Side-chain replacements in a nanobody designed against a ComGF family competence protein

The target is a ComGF family competence protein from Erysipelothrix sp. HDW6A.

Target sequence: MTSLLLLSNSLLKVMLNTQVPTISQEELFKVQLLQSLSRASNIMYEDNEISYNYNNDVFVIKQHKSRIIREPGYEILLEGVLSFTANTNFVRVCAKDGCFEIE

Starting nanobody, numbered sequentially along the chain: QVQLAESGGGLVQAGGSLRLSCAASGRTFRIYAMGWFRQAPGKERDFVAGILWRSGKAYYADSVKGRFTITRDNYKNTLYLQMDSLKPEDTAVYYCKGHLTLRGESPLRKVWGQGTLVTVSS

Modelled complex:
């Protein structure tokens, strides 16, 4: 029992220390955005900001500094953002390492 | 259109309290959310607190949680910030921000107030 746990811990340390990532922050952002919008109504795009209704409240997703945030709080959805483009056709996020889109 | 007017700023000693108000006025509008931001000299404008207008659900920056309370009065279209246990690092110009729609318009509007100065002396 104890020896198997020690081997598992050693293996886990190697896996955590390797460069192989689990889920990237960009993938987490994609999932969060799609989940938010799938539950939303009255989704609107203006000036690269997304506004939507959920339970009669209105939320806004926008870029502020190098972050994508959700208002009226200051919920950080993604860091390291150079640009955020949002319209009815796509959402595009660019960071130092490249860009990705969500349709 | 719609104007936001802050009031209640001033000079207070550390440990003291202040209450800020932000009144929304103008043509017919519907408020969805409001919030408080602050800007210390030489720094960027930072989030302090926000509130969903209909539900009253409140959000706070970690630096003010437990010391500040955001509230609103639906009938007066007025946002409040009760600031307790004030510290010198709370010194800033405090700005009110509103997320609202104008009568007959779909796009959400973001409106800022002019700011009110809060100075906390040690």
């Amino acid at each position: 029992m104890t020896s198997l746990l020690l081997l598992s811990n050693s293996l886990l340390k190697v896996m955590l220390n390797t460069q192989v990532p689990t889920i990237s922050q960009e993938e987490l952002f994609k999932v969060q955005l799609l989940q938010s919008l799938s539950r939303a109504s009255n989704i609107m795009y203006e000036d690269n900001e997304i506004s939507y209704n959920y339970n009669n409240d209105v939320f806004v997703i926008k870029q502020h500094k190098s972050r994508i945030i959700r208002e009226p709080g200051y919920e950080i959805l993604l860091e390291g953002v150079l640009s955020f483009t949002a319209n009815t056709n796509f959402v595009r996020v660019c960071a130092k390492d490249g860009c990705f889109e969500i349709e | 259109q719609v104007q936001l007017a802050e009031s209640g700023g001033g000079l207070v000693q550390a440990g003291g309290s202040l209450r800020l108000s932000c009144a929304a006025s103008g043509r017919t509008f519907r408020i969805y959310a409001m919030g408080w931001f602050r800007q210390a000299p030489g720094k960027e404008r930072d989030f302090v607190a926000g509130i969903l207008w209909r539900s009253g659900k409140a959000y706070y920056a970690d630096s003010v949680k437990g010391r500040f309370t955001i509230t609103r009065d639906n009938y007066k279209n007025t946002l409040y910030l009760q600031m307790d246990s004030l510290k010198p690092e709370d010194t800033a110009v405090y700005y009110c921000k509103g997320h609202l729609t104008l009568r007959g318009e779909s796009p959400l509007r973001k409106v800022w107030g002019q700011g009110t100065l809060v100075t906390v002396s040690s």

All structures and binding effects described here are computed estimates that only experiment could confirm.

The first variant changes proline 107 to phenylalanine in the binder's CDR3 loop. The proline has no contacts that can be assigned, since the starting design cannot be placed reliably on the target. After this replacement, the binder is predicted to hold on more tightly. The new ring only grazes the target's Met44 and Glu46, which hardly explains the gain, so relieving the loop of proline's backbone constraint may contribute. This variant becomes the parent sequence, the best design so far and the basis for further comparison.

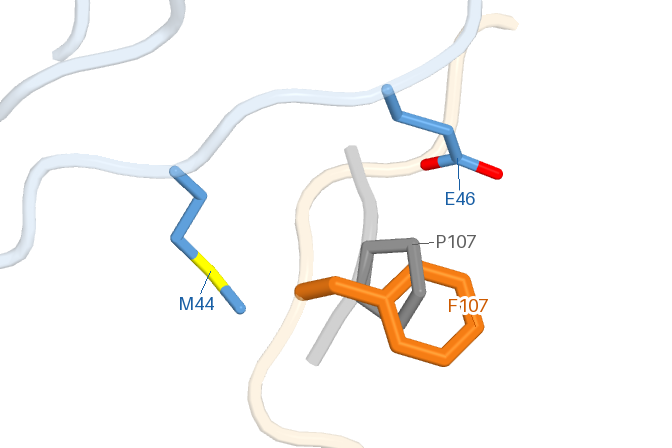
Proline 107 to phenylalanine beside the target's Met44 and Glu46, with the old side chain in gray, the new one in orange and target residues in blue. These views use one predicted model apiece and draw its polar contacts as dashes; some don't hold up in repeat predictions, and the text doesn't count them.

In CDR1, where the binder's Tyr32 rests against Val58 on a target strand, the replacement is tyrosine 32 to methionine. Predicted binding worsens, and the model no longer settles on a dependable arrangement of the two proteins. Methionine is hydrophobic but flexible, and probably covers the valine less well than a flat, rigid ring. Tyrosine is kept.

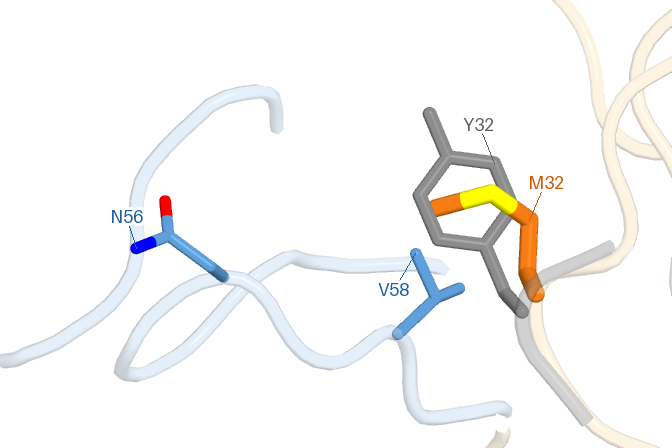
Tyrosine 32 to methionine, with the target's Asn56 and Val58.

The binder's Tyr59, in CDR2, lies against Pro72 and Gly73 in a target loop. Changing tyrosine 59 to aspartate gives much poorer computed binding, with no trustworthy placement on the target. Proline and glycine offer an uncharged surface well suited to an aromatic face, and a short carboxylate would likely cover little of it while being costly to strip of water. The parent sequence stands.

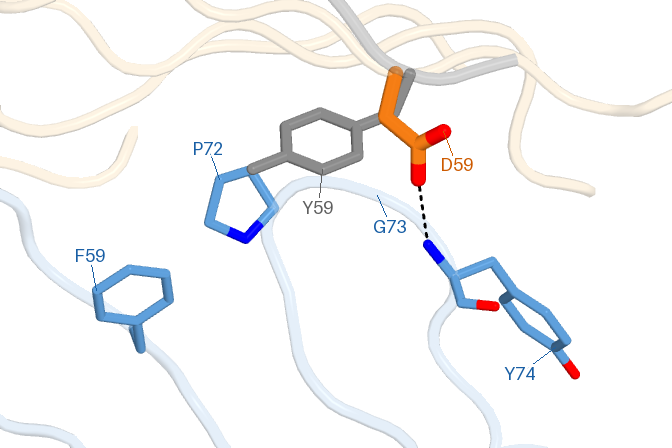
Tyrosine 59 to aspartate, with the target's Phe59, Pro72, Gly73 and Tyr74.

In CDR3, the binder's His99 contacts the target's Val60 and Glu71 and forms a hydrogen bond to the glutamate. If the binder undergoes the change of histidine 99 to phenylalanine, the complex is expected to form far less readily. Its geometry becomes uncertain. Phenylalanine cannot make the hydrogen bond, and in this parent sequence nothing appears to compensate, so histidine stays.

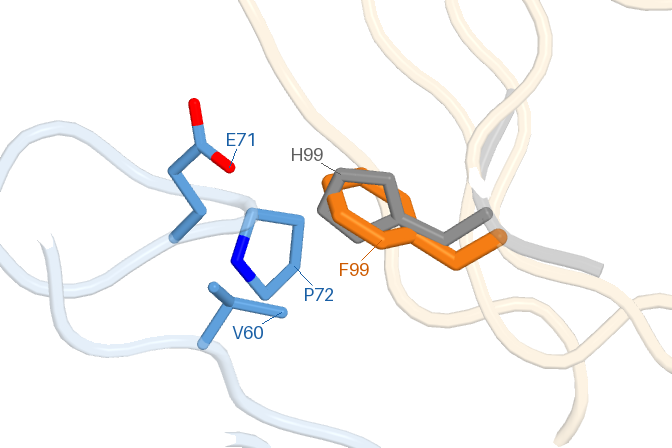
Histidine 99 to phenylalanine, with the target's Val60, Glu71 and Pro72.

Another variant changes alanine 33 to tyrosine, at a CDR1 position where the methyl group meets the target's Pro72. It is predicted to bind much less strongly than the parent sequence and has no well-defined position on the target. Since even alanine reaches the proline, there is probably no room for a large ring. Alanine is retained.

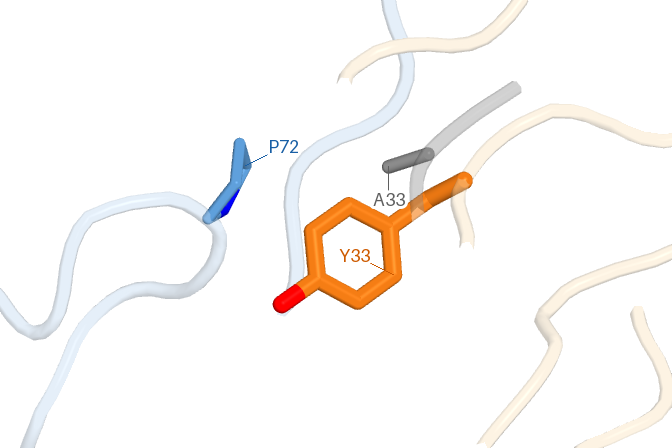
Alanine 33 to tyrosine, with the target's Pro72.

The binder's Lys97, at the base of CDR3, forms a salt bridge with the target's Glu71 while lying near the like charge of the target's Lys62. Benchmarked against the parent sequence, the lysine 97 to glutamate variant ranks far lower for predicted binding. No reliable complex emerges. Reversing the charge might suit Lys62, but it turns attraction to Glu71 into repulsion, and that pairing seems to matter more. Lysine remains.

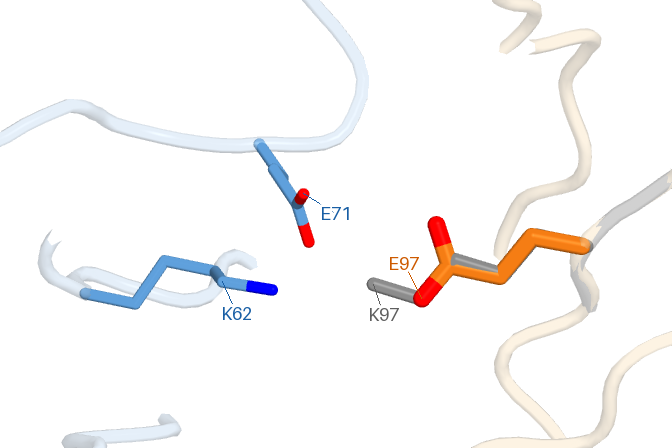
Lysine 97 to glutamate, laid onto the earlier design's pose, with the target's Lys62 and Glu71.

With histidine 99 to lysine, the replacement again concerns the binder ring that touches the target's Val60 and hydrogen bonds to Glu71. The modelled binder holds on much more loosely, and its placement is unresolved. Although lysine could in principle pair with the glutamate, a flexible charged chain may fit poorly where a compact ring lay, especially with the binder's Lys97 already engaging that carboxylate. The variant is set aside.

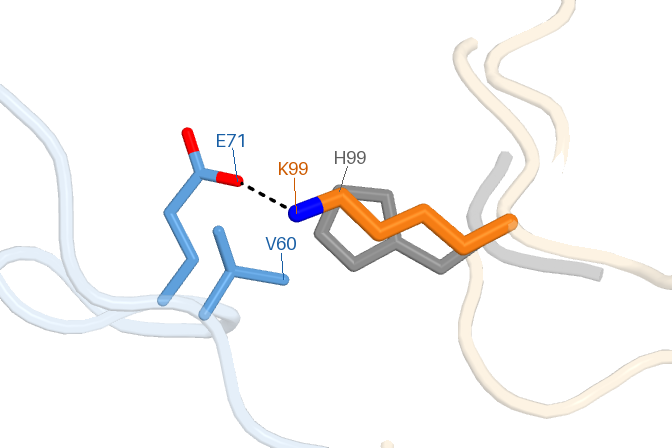
Histidine 99 to lysine, with the target's Val60 and Glu71.

Changing phenylalanine 107 to tyrosine adds a hydroxyl to the CDR3 ring that brushes the target's Met44 and Glu46. Predicted binding holds at about the same level. Tyrosine makes the same glancing contacts, suggesting that its hydroxyl meets neither a useful partner nor an obstacle. The parent sequence keeps phenylalanine.

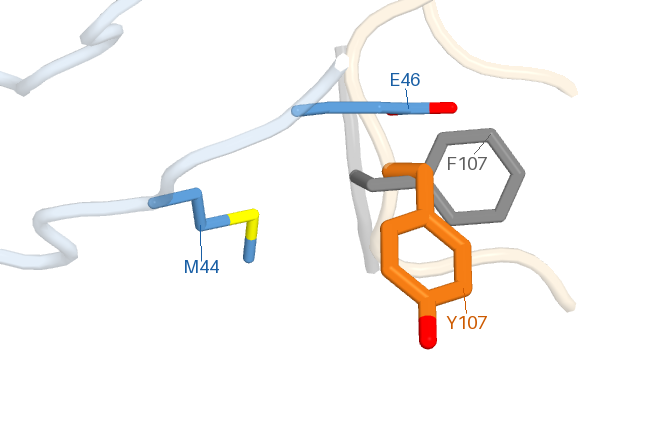
Phenylalanine 107 to tyrosine, with the target's Met44 and Glu46.

Tyrosine 59 to leucine puts an aliphatic side chain in place of the binder ring lying over the target's Pro72 and Gly73. The result is much poorer predicted binding, with no credible docking arrangement. Hydrophobicity alone is apparently insufficient, perhaps because branched leucine lacks the reach and flatness to cover this loop. Tyrosine stays.

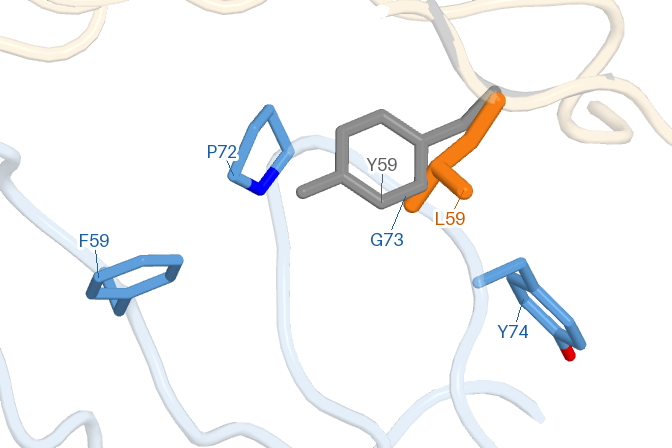
Tyrosine 59 to leucine, laid onto the earlier design's pose, with the target's Phe59, Pro72, Gly73 and Tyr74.

If the same contact with the target's Pro72 and Gly73 is altered by changing tyrosine 59 to arginine, the complex is expected to form far less readily. Again the binder cannot be positioned with confidence. Arginine has length and a planar tip, but it is charged and mobile. Together with aspartate and leucine, it suggests that the aromatic ring itself matters, and the parent sequence is unchanged.

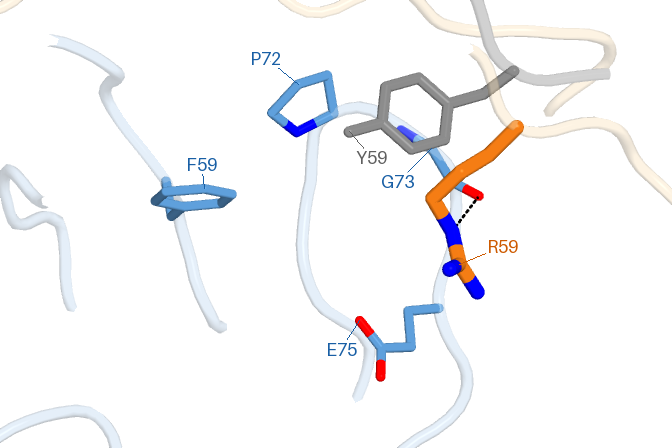
Tyrosine 59 to arginine, with the target's Phe59, Pro72, Gly73 and Glu75.

The binder's Leu52, in CDR2, touches the target's Asp57, Phe59 and Pro72. The leucine 52 to glutamine variant is predicted to bind much more strongly than the parent sequence. Glutamine gives up the Phe59 contact, keeps the other two, and forms a hydrogen bond to the backbone of the target's Val58. Nearby, the binder's Ser55 gains a hydrogen bond to Asp57. An amide can satisfy exposed backbone groups on a strand as leucine cannot, and the two new bonds plausibly fix CDR2 in place. This variant becomes the parent sequence.

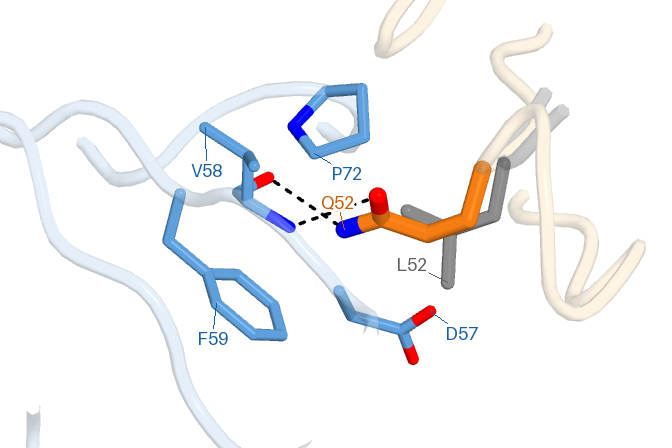
Leucine 52 to glutamine, with the target's Asp57, Val58, Phe59 and Pro72.

Histidine 99 to phenylalanine is now made alongside Gln52, with the histidine still touching the target's Val60 and hydrogen bonding to Glu71. Benchmarked against the new parent sequence, this variant ranks higher for predicted binding. The hydrogen bond is lost, but the ring keeps both neighbors and also reaches the target's Pro72. Only position 52 distinguishes this variant from the earlier one with Phe99, so the value of the replacement depends on its context. A better anchored CDR2 may make the bond dispensable and let the extra nonpolar contact count. Phe99 joins the parent sequence.

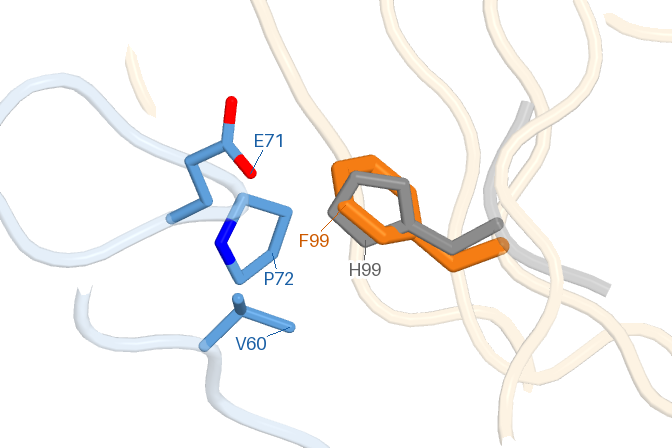
Histidine 99 to phenylalanine in the Gln52 background, with the target's Val60, Glu71 and Pro72.

In CDR2, the binder's Arg54 leans on Asn56 in a target loop. After the change of arginine 54 to threonine, the modelled binder holds on about as tightly as the parent sequence. Threonine preserves the contact, which suggests that neither the length nor the charge of arginine is needed here. With no clear gain, arginine is kept.

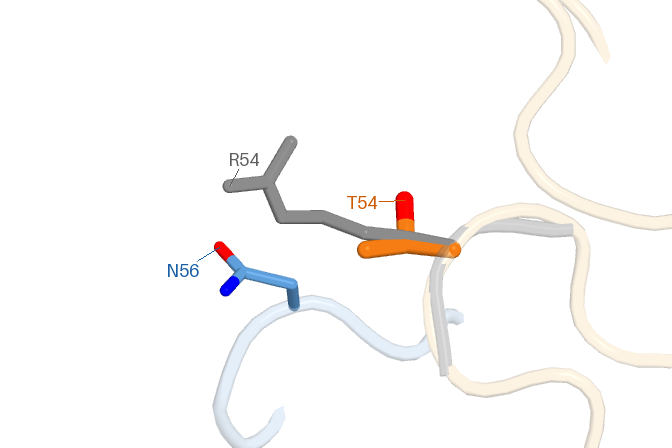
Arginine 54 to threonine, with the target's Asn56.

The binder's Lys110, in CDR3, forms a salt bridge with the target's Glu49 and also lies against Val60. With lysine 110 to leucine, predicted binding worsens. Leucine only skims Glu49 and no longer meets Val60. Lysine probably suits the site because it does two jobs, covering the valine with its hydrocarbon stem and pairing with the glutamate at its tip. It is retained.

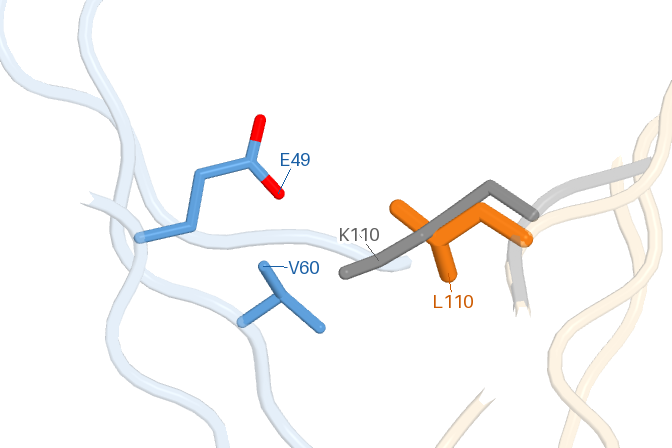
Lysine 110 to leucine, with the target's Glu49 and Val60.

Tyrosine 59 to glutamine places a neutral amide where the binder's ring spans the target's Pro72 and Gly73. The outcome is poorer computed binding. The binder still docks, but glutamine touches only Gly73, consistent with a ring being needed to cover both residues. The penalty is milder than for the other replacements here, though this may reflect the improved parent sequence rather than any merit of glutamine. Tyrosine remains.

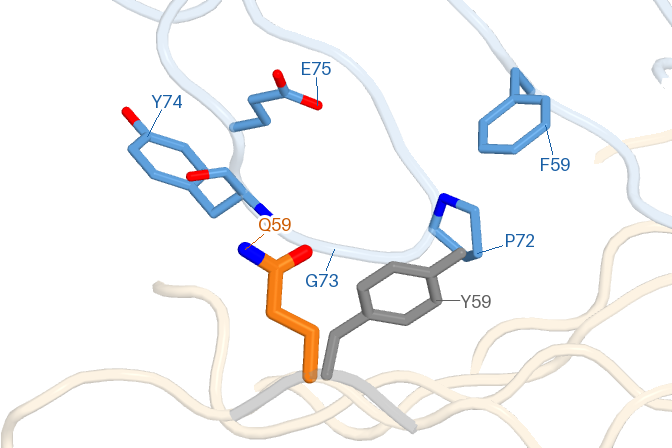
Tyrosine 59 to glutamine, with the target's Phe59, Pro72, Gly73, Tyr74 and Glu75.

In CDR3, the binder's Ser106 is just within reach of the target's Met44. If the binder undergoes the change of serine 106 to tyrosine, the complex is expected to form about as readily as before. The ring makes fuller contact with the methionine, but this added contact, probably at the rim of the interface, brings no evident benefit. Serine stays.

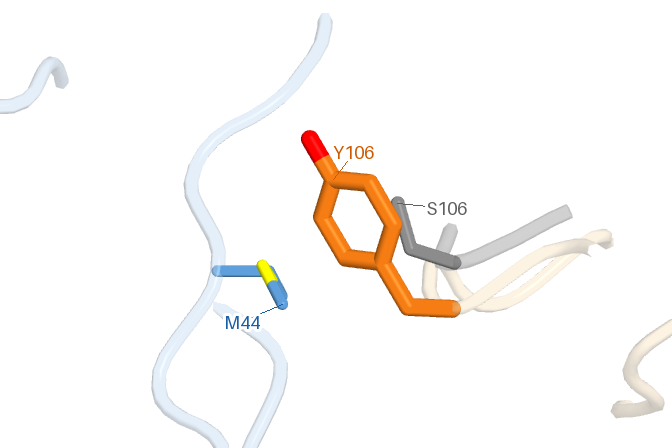
Serine 106 to tyrosine, with the target's Met44.

The best design overall carries proline 107 to phenylalanine, leucine 52 to glutamine and histidine 99 to phenylalanine. It is predicted to bind far better than the starting design, and its interface is modelled with confidence.

Final sequence: QVQLAESGGGLVQAGGSLRLSCAASGRTFRIYAMGWFRQAPGKERDFVAGIQWRSGKAYYADSVKGRFTITRDNYKNTLYLQMDSLKPEDTAVYYCKGFLTLRGESFLRKVWGQGTLVTVSS

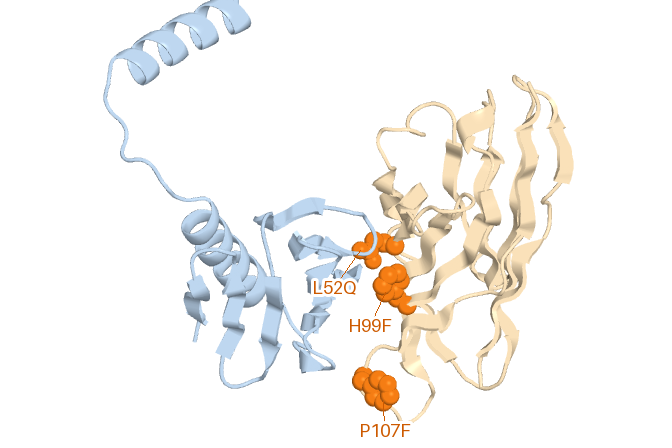
The final complex, with the target in pale blue, the binder in pale orange and the side chains that differ from the start as orange spheres.

The predictions favor a binder that covers the target's Val58, Val60 and Pro72–Gly73 loop with close-fitting side chains and supplies polar partners around them. On the binder, this means aromatic rings at 32 and 59, a small residue at 33, and glutamine at 52 to bond with the target's Val58 backbone, supported by Ser55 at the target's Asp57. Phenylalanine is preferred at 99 only once Gln52 is present. Lysines at 97 and 110 answer the target's Glu71 and Glu49. Position 107 does equally well with phenylalanine or tyrosine, and 54 and 106 tolerate the replacements tried.

The final model also places the binder's framework Glu44 in a salt bridge with the target's Lys65, its Phe47 against Gly73 and Tyr74, and its Leu108 against Ser51 and Val58, although no variant tests these. The predictions argue against removing the rings at binder positions 32 or 59, adding bulk at 33, putting lysine at 99, and reversing the charge at 97 or removing it at 110.